Tuning a nanobody against a PknH-like protein from Asanoa

Target, a PknH-like extracellular domain-containing protein from Asanoa (possibly just one domain of it): MRNQRRLQLATVGLAAVLTATGCTAAGPADAGGTGGGGGGGGMSAPVPSTSTAPATLPPLSARPVPDRAPTVIPVRAFMALPEEMRFGQIRVGTQFDRAVPPLCGGEFAAGRMAAATAAVVSAYQLRDEPSEGSLWPGVVYQTIRTYNGSGSAAFMRGLRADLASCTSFTRAGVPFRVRTAALSGVGDEALTIDLIQPQTDLPGNPIGGDQINRIVVIRVGDTVTILWDAPYENSSSKPAVVADFARRAVDTIHVWRS

Starting nanobody: QVQLVESGGGLVQAGGSLRLSCGASGTTFSIDIMGWYRQASGKQRELVASISDEGRTNYADSVKGRFTISRDNAKNTVYLQMNSLKPEDTAVYYCKALFIIDGEPSFYWGQGTQVTVSS

Here is the predicted structure of the unmutated complex.
């Protein structure tokens, strides 16, 4: 047990960060209530089971304004890696928001307020990494959360407020620094969060320098997506690669919601 | 507790073949990614080959065309077929497995199996 956990910490910074498992509420269950067609027994006035929407012509027919977020997030809503980068199978987890980074604590807790939440894990490989010699794939997590009303914007405001006081933490004996920056031109609003830890070799010995894992948090309408990049063993996120993930994530959400 | 057990190592003459196996026990979860690493005496551990649950593979340049990684998902077992062995292939061979359970990655290493290629 201990050696396996130590190897997890040494080989993937994600494992060290993830093993601090909060009992964060997983996304809402897909508990499907069967819609009950309640026929009222009796001579009472019929219960209008239809919406109370007025019978008048809606002046909004040219401008659909959905006021409810989706409660189911389909697989197609998640980014697809280009064929040349794809290495692993997509996994979907709705009960555990463990695909979000554990920072100082509570920054991503608003998942319980989401109308739906789901996450996938993808393994990826960069074809233009010839000098590394390491052929273990990178891992990227994508979480999607939908929110009713102004909930997605409220999540982004709360996250920025929480990050203002989260500049460092220690997880499983590893010291992390947290660097946050606004990210323009991505979705309706976005930010990056860099998790910075000392660079180590595979056994976990310091070898100088830093390892940086990049997170991108993006709001697209009522939807928030969180990308958490954990590249090859003991390597840092490449900004261009993460930017490509962010673009793909936004594009697939637009297609899904169109 | 998940355990990875390597087998199939041994002594072989140059030009010969060996087939390594690595089986996972102590879990009902499928392995998402498997890899073979090797460590020669006095050298750093290096990745030899990796395979995803979809069957995508990658190989170190030094073994391309000679080694083949494969897996049997029903048995949670990965194999490394090593052909045209050279003395430079002498090393302890380790398997490594990644399990992604409920969005949490867990890595496991085997204890290693010795491969010795005599000239």

Residues are numbered sequentially along each chain, with no antibody numbering scheme. Every structure and effect described here was predicted, and none comes from a binding measurement.

The site was made largely of target loops. In the starting model, target Trp136 was surrounded by binder Ile33, Tyr37, Leu47, Lys96, Leu98 and Phe107, and nearby target Glu233 paired with binder Tyr37 and Lys96. CDR2 lay against target Glu83, Arg86 and Phe87, while CDR3 reached toward target Arg98, Val121 and Tyr141. Each step was compared with the baseline, meaning the best design up to that point.

Step 1, D102N in CDR3, left the computed ranking about where it was. Binder Asp102 had only grazed target Arg98, and the neutral asparagine only grazed Phe96 and Arg98, so the charge probably had little to contribute. The pose shifted and binder Pro105 left target Leu18. The starting design remained the baseline.

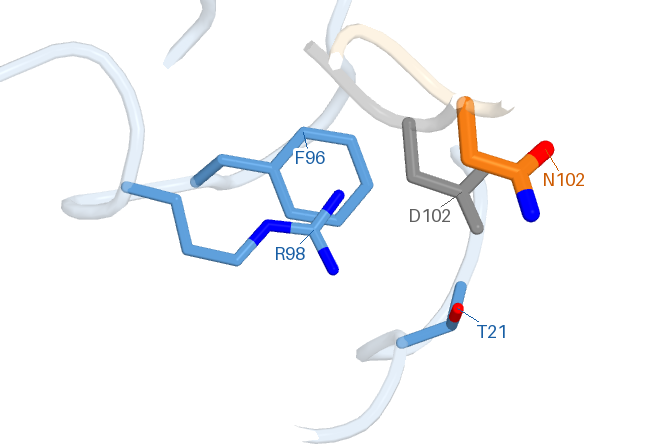
D102N near target Phe96 and Arg98, with the old side chain in gray, the new one in orange and target residues in blue. The close-ups each come from a single predicted structure, whose polar contacts are dashed; some don't hold up in repeat predictions, and the text doesn't count them.

Step 2, K96M in CDR3, was strongly disfavored by the calculation. Binder Lys96 had rested against target Trp136 while forming a salt bridge with Glu233, and with methionine no reliable complex emerged. Methionine has a similar greasy stem but no charge, which suggests that the pairing with Glu233 mattered. Lysine stayed.

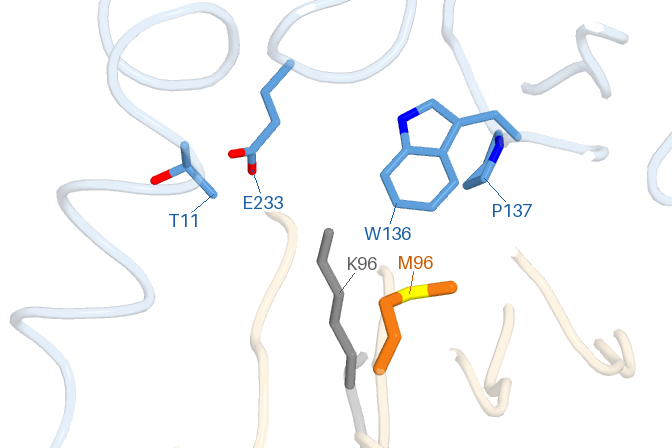
K96M beside target Trp136, Pro137 and Glu233.

Step 3, F107V in CDR3, performed much like the baseline in silico. Binder Phe107 had leaned on target Trp136, whereas the smaller valine found no consistent partner and the pose moved. That ring contact seemed dispensable here, though the replacement was not kept.

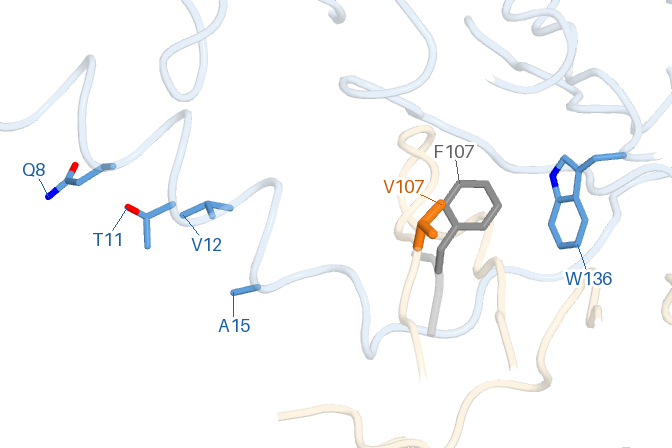
F107V with target Thr11, Val12, Ala15 and Trp136.

Step 4, G103L in CDR3, was expected to enhance affinity greatly. Binder Gly103 had hardly reached target Arg98, Val121 and Tyr141. In a shifted pose, leucine settled against target Gly93 and the strand residues Ala119, Val120 and Val121, and binder Ile100 picked up target Arg91. The likely benefit was the covering of a nonpolar patch that glycine had no side chain to fill. This became the baseline.

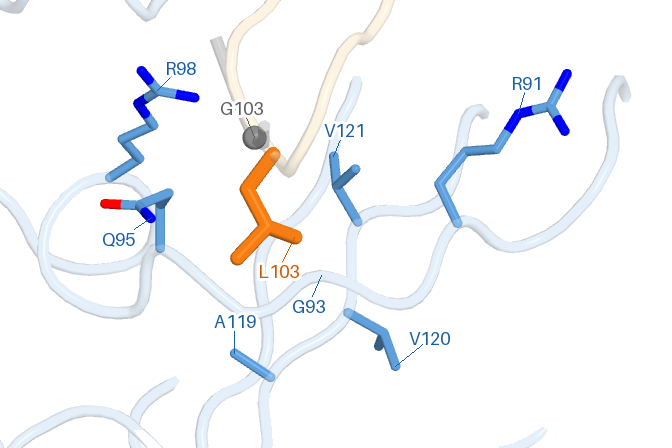
G103L among target Gly93, Ala119, Val120 and Val121.

Step 5, R56K in CDR2, made no real difference to the ranking. Lysine gave up the arginine's salt bridge to target Glu83, but still hydrogen bonded to the backbone of Glu83 and Arg86 and lay against Arg86 and Phe87. Either long, basic side chain apparently served. The baseline kept arginine.

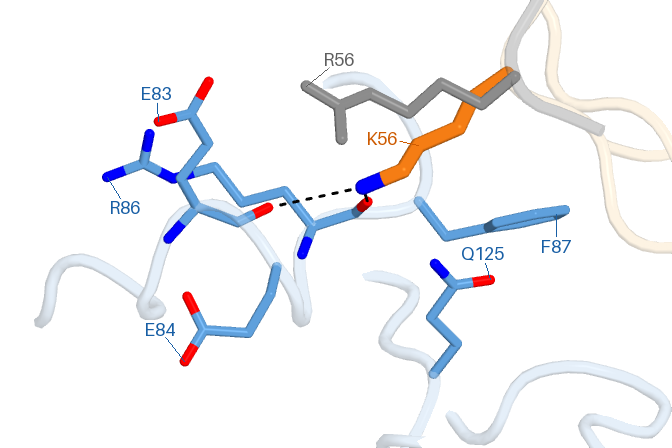
R56K next to target Glu83, Arg86 and Phe87.

Step 6 combined D32G in CDR1, T57V in CDR2, and I101L and L103F in CDR3, and it underperformed in silico. Binder Phe103 merely brushed target Phe96 and Arg98, abandoning the patch that leucine had covered. Gly32 lost the aspartate's salt bridge to target Arg91, and binder Asp53 and Ile100 also let go of that arginine as the pose moved. Positions 57 and 101 had little contact before or after. Either the lost packing or the lost Arg91 contacts could have been responsible, and all four replacements were dropped.

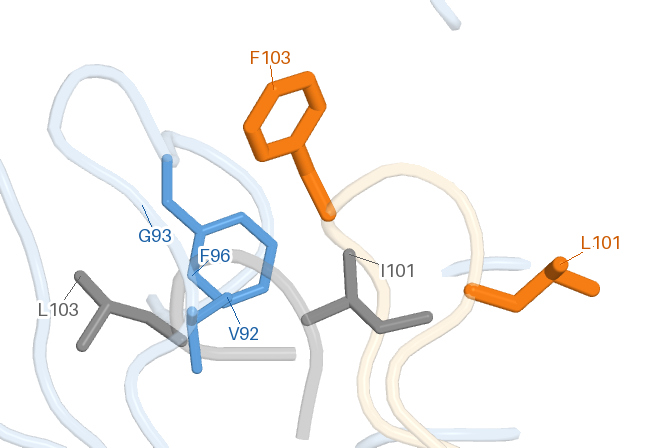
L103F and I101L near target Val92, Gly93 and Phe96, with the old binder laid onto the new pose.

Step 7, E54D in CDR2, ranked higher. Binder Glu54 had formed a salt bridge with target Arg86 and touched Gln89, while the shorter aspartate sat against Gly88. Binder Ser52 and Arg56 also lost hydrogen bonds to the backbone of target Phe87 and Arg86, respectively. These contacts did not explain the gain, but Asp54 entered the baseline.

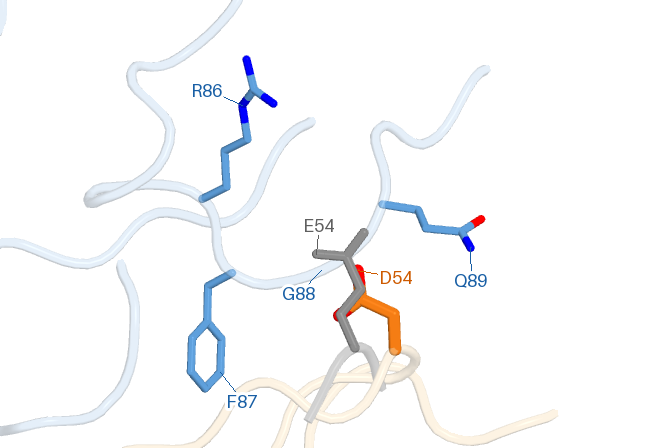
E54D along target Arg86, Phe87, Gly88 and Gln89.

Step 8 brought together R56K in CDR2 with D102N, P105S and F107Y in CDR3, and the calculation favored it. Binder Ser105 hydrogen bonded to target Tyr141, which proline had scarcely touched and had no hydroxyl to engage. Asn102 preserved the hydrogen bonds that aspartate by then made to target Thr94 and to the backbone of Thr94 and Gln95. Tyr107 stayed on target Trp136, and Lys56 held the backbone of Glu83 and Arg86. The pose adjusted, with binder Leu103 trading target Val121 for Val92 and Phe96. The serine bond was a plausible contributor, but no single replacement could be credited. All four were carried forward.

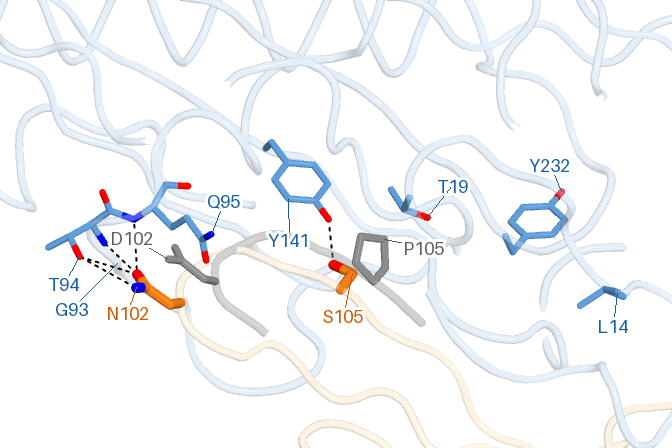
D102N and P105S with target Thr94, Gln95 and Tyr141.

Step 9, with D53E and N58D in CDR2 and L98Y and Y107L in CDR3, was far less likely to bind, by the model. Binder Glu53 kept the salt bridge to target Arg91 but lost the backbone hydrogen bond to Gln89. Asp58 lay against target Leu135 without the asparagine's bond to the Gly133 backbone. Tyr98 gained contact with target Trp136 as Leu107 largely withdrew from it. In the altered pose, binder Asp54, Lys56 and Asn102 each lost a contact too, so the damage looked widespread. The baseline stood.

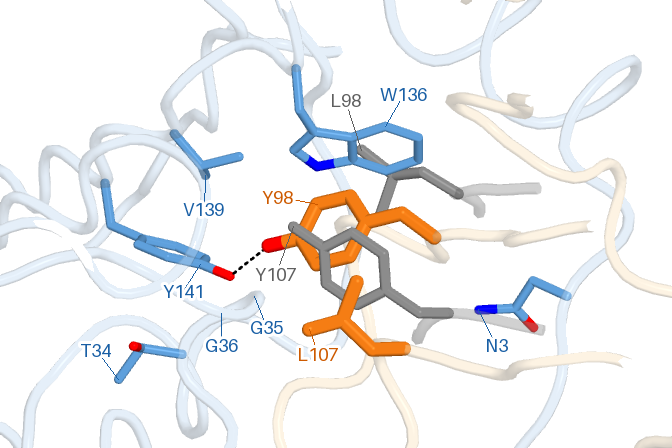
Y107L and L98Y near target Trp136, Val139 and Tyr141.

Step 10, Y107R in CDR3, was expected to reduce affinity. Binder Tyr107 had rested on target Trp136, but arginine only skimmed Glu233, and binder Tyr37 lost its packing against that glutamate as the pose shifted. Since valine had been tolerated earlier, losing the ring was probably not the whole story, and the long cation may have disturbed the arrangement around Glu233. Tyrosine was retained.

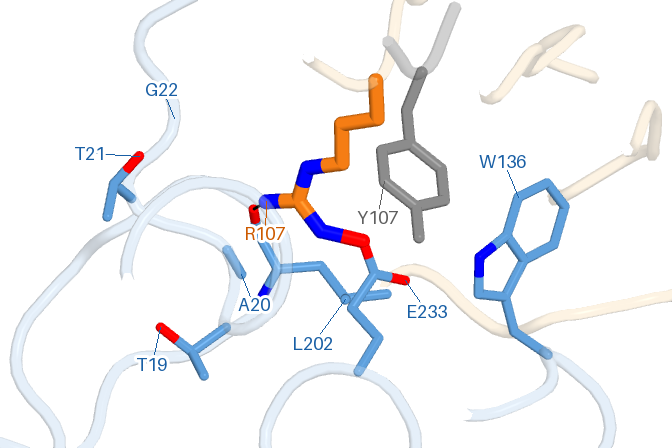
Y107R with target Trp136, Leu202 and Glu233.

Step 11 paired K56D and N58D in CDR2 with E104K and S105P in CDR3, and it ranked far lower. No dependable pose was found. In the baseline, binder Lys56 and Asn58 had bonded to the target backbone, Glu104 had formed a salt bridge with target Arg98, and Ser105 had bonded to Tyr141. The charge reversals could have set acid against target Glu83 and base against Arg98, although the replacements were not separated. None was kept.

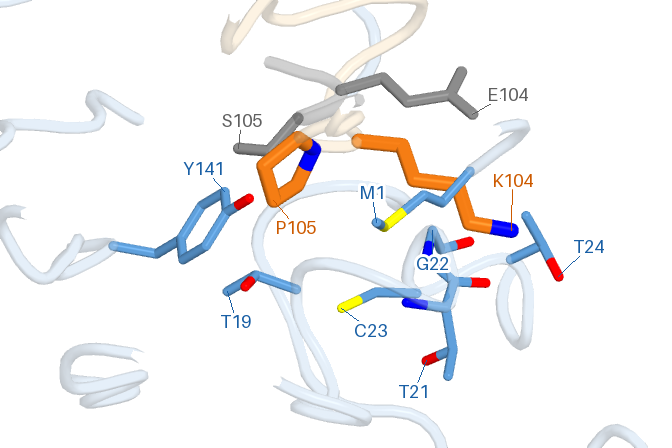
E104K and S105P near target Thr19, Thr21 and Tyr141, with the variant laid onto the earlier design's pose.

Step 12, N102H in CDR3, was disfavored by the calculation. Binder Asn102 had been hydrogen bonded to target Thr94 and Gln95, whereas histidine made no lasting contact in a displaced pose. Aspartate and asparagine had both fitted this spot, so the bulkier ring probably could not reproduce their geometry. Asparagine remained.

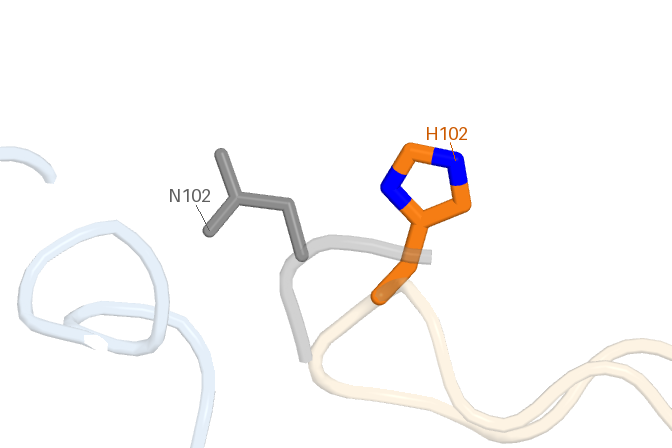
N102H with the old binder laid onto the new pose and no target residue close enough to be drawn.

Step 13, D53I in CDR2, came out roughly level in silico. Isoleucine lay against target Gln89, giving up the aspartate's hydrogen bond to that residue's backbone and its salt bridge to Arg91. Meanwhile the backbone of binder Ile100 bonded to Arg91, and Lys56 swapped its backbone bond to target Glu83 for a salt bridge. These gains may have offset the losses. The baseline did not change.

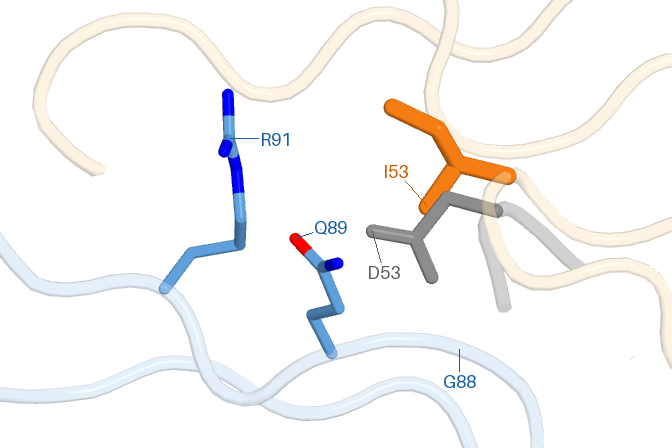
D53I beside target Gly88, Gln89 and Arg91.

Step 14 joined I33F in CDR1 with A97S, L103D and Y107G in CDR3, and it underperformed badly in silico. The model could not place the binder with confidence. Binder Ile33 had fitted against target Phe87, Trp136 and Pro137, Tyr107 had lain on Trp136, and Ala97 had been marginal. Putting a charge where Leu103 covered the nonpolar patch was a likely liability, but crowding at position 33 or the loss of Tyr107 could also have contributed. The set was discarded.

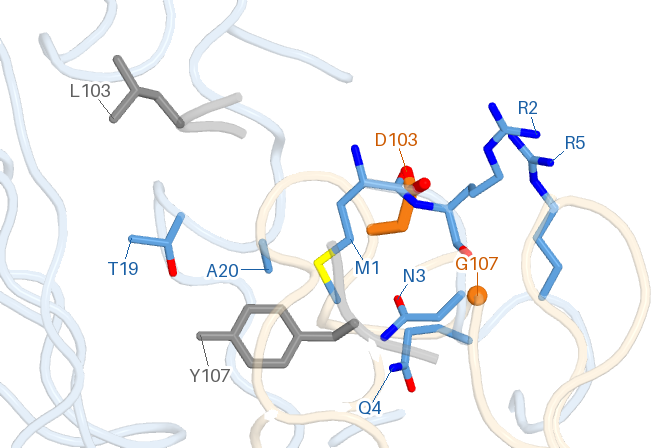
L103D and Y107G near target Asn3, Gln4 and Thr19, with the variant laid onto the earlier design's pose.

Step 15, with S52K and Y59F in CDR2 and N102Y and Y107H in CDR3, ranked far below the baseline. It too gave no trustworthy pose. Binder Ser52 had sat against target Phe87 and Tyr107 against Trp136, while Tyr59 had hardly reached Ser134. Tyrosine at 102 may have disrupted the bonds to target Thr94 and Gln95, as histidine had, but the cause was not isolated. These replacements were not adopted.

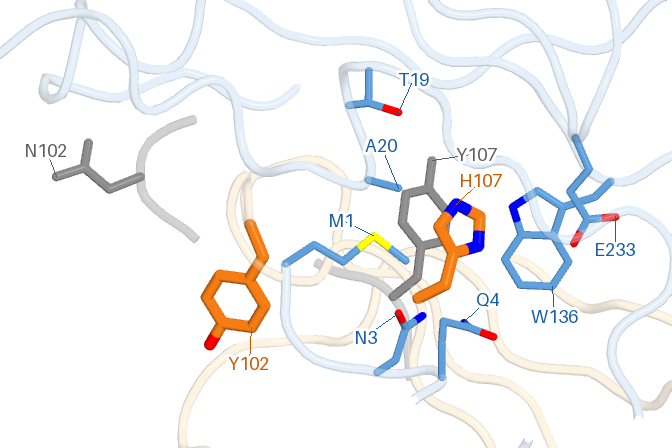
N102Y and Y107H near target Trp136 and Glu233, with the variant laid onto the earlier design's pose.

The best design overall came from step 8 and carried E54D, R56K, D102N, G103L, P105S and F107Y. It ranked far higher than the start, with a confidently predicted interface.

Final sequence: QVQLVESGGGLVQAGGSLRLSCGASGTTFSIDIMGWYRQASGKQRELVASISDDGKTNYADSVKGRFTISRDNAKNTVYLQMNSLKPEDTAVYYCKALFIINLESSYYWGQGTQVTVSS

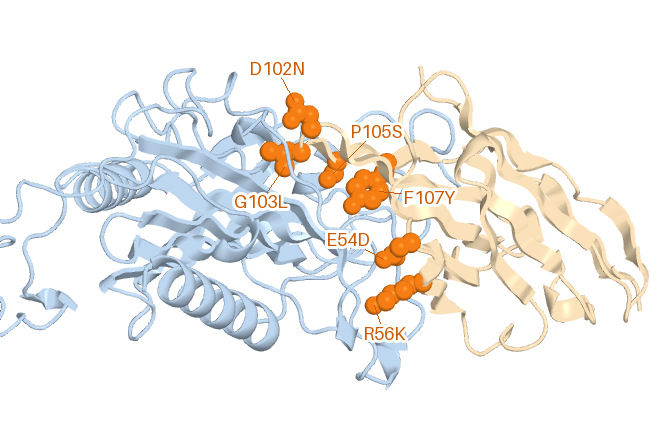
The final complex, with the target in pale blue, the binder in pale orange and side chains that differ from the start as orange spheres.

For this target, the predictions favored a binder that enclosed Trp136 and offered Lys96 to Glu233. In CDR3, they favored leucine at 103 on the nonpolar patch around target Ala119 and Val120, and a compact hydrogen-bonding residue at 102 for target Thr94 and Gln95. Binder Glu104 facing target Arg98 and Ser105 facing Tyr141 belonged to the best design, though neither was tested alone. In CDR2, aspartate was preferred to glutamate at 54, either arginine or lysine suited 56, and 53 tolerated isoleucine.

The single replacements argued against methionine at 96, histidine at 102 and arginine at 107. On the weaker evidence of combined replacements, the predictions also discouraged phenylalanine or aspartate at 103, aspartate at 58, and charge reversals at 56 and 104.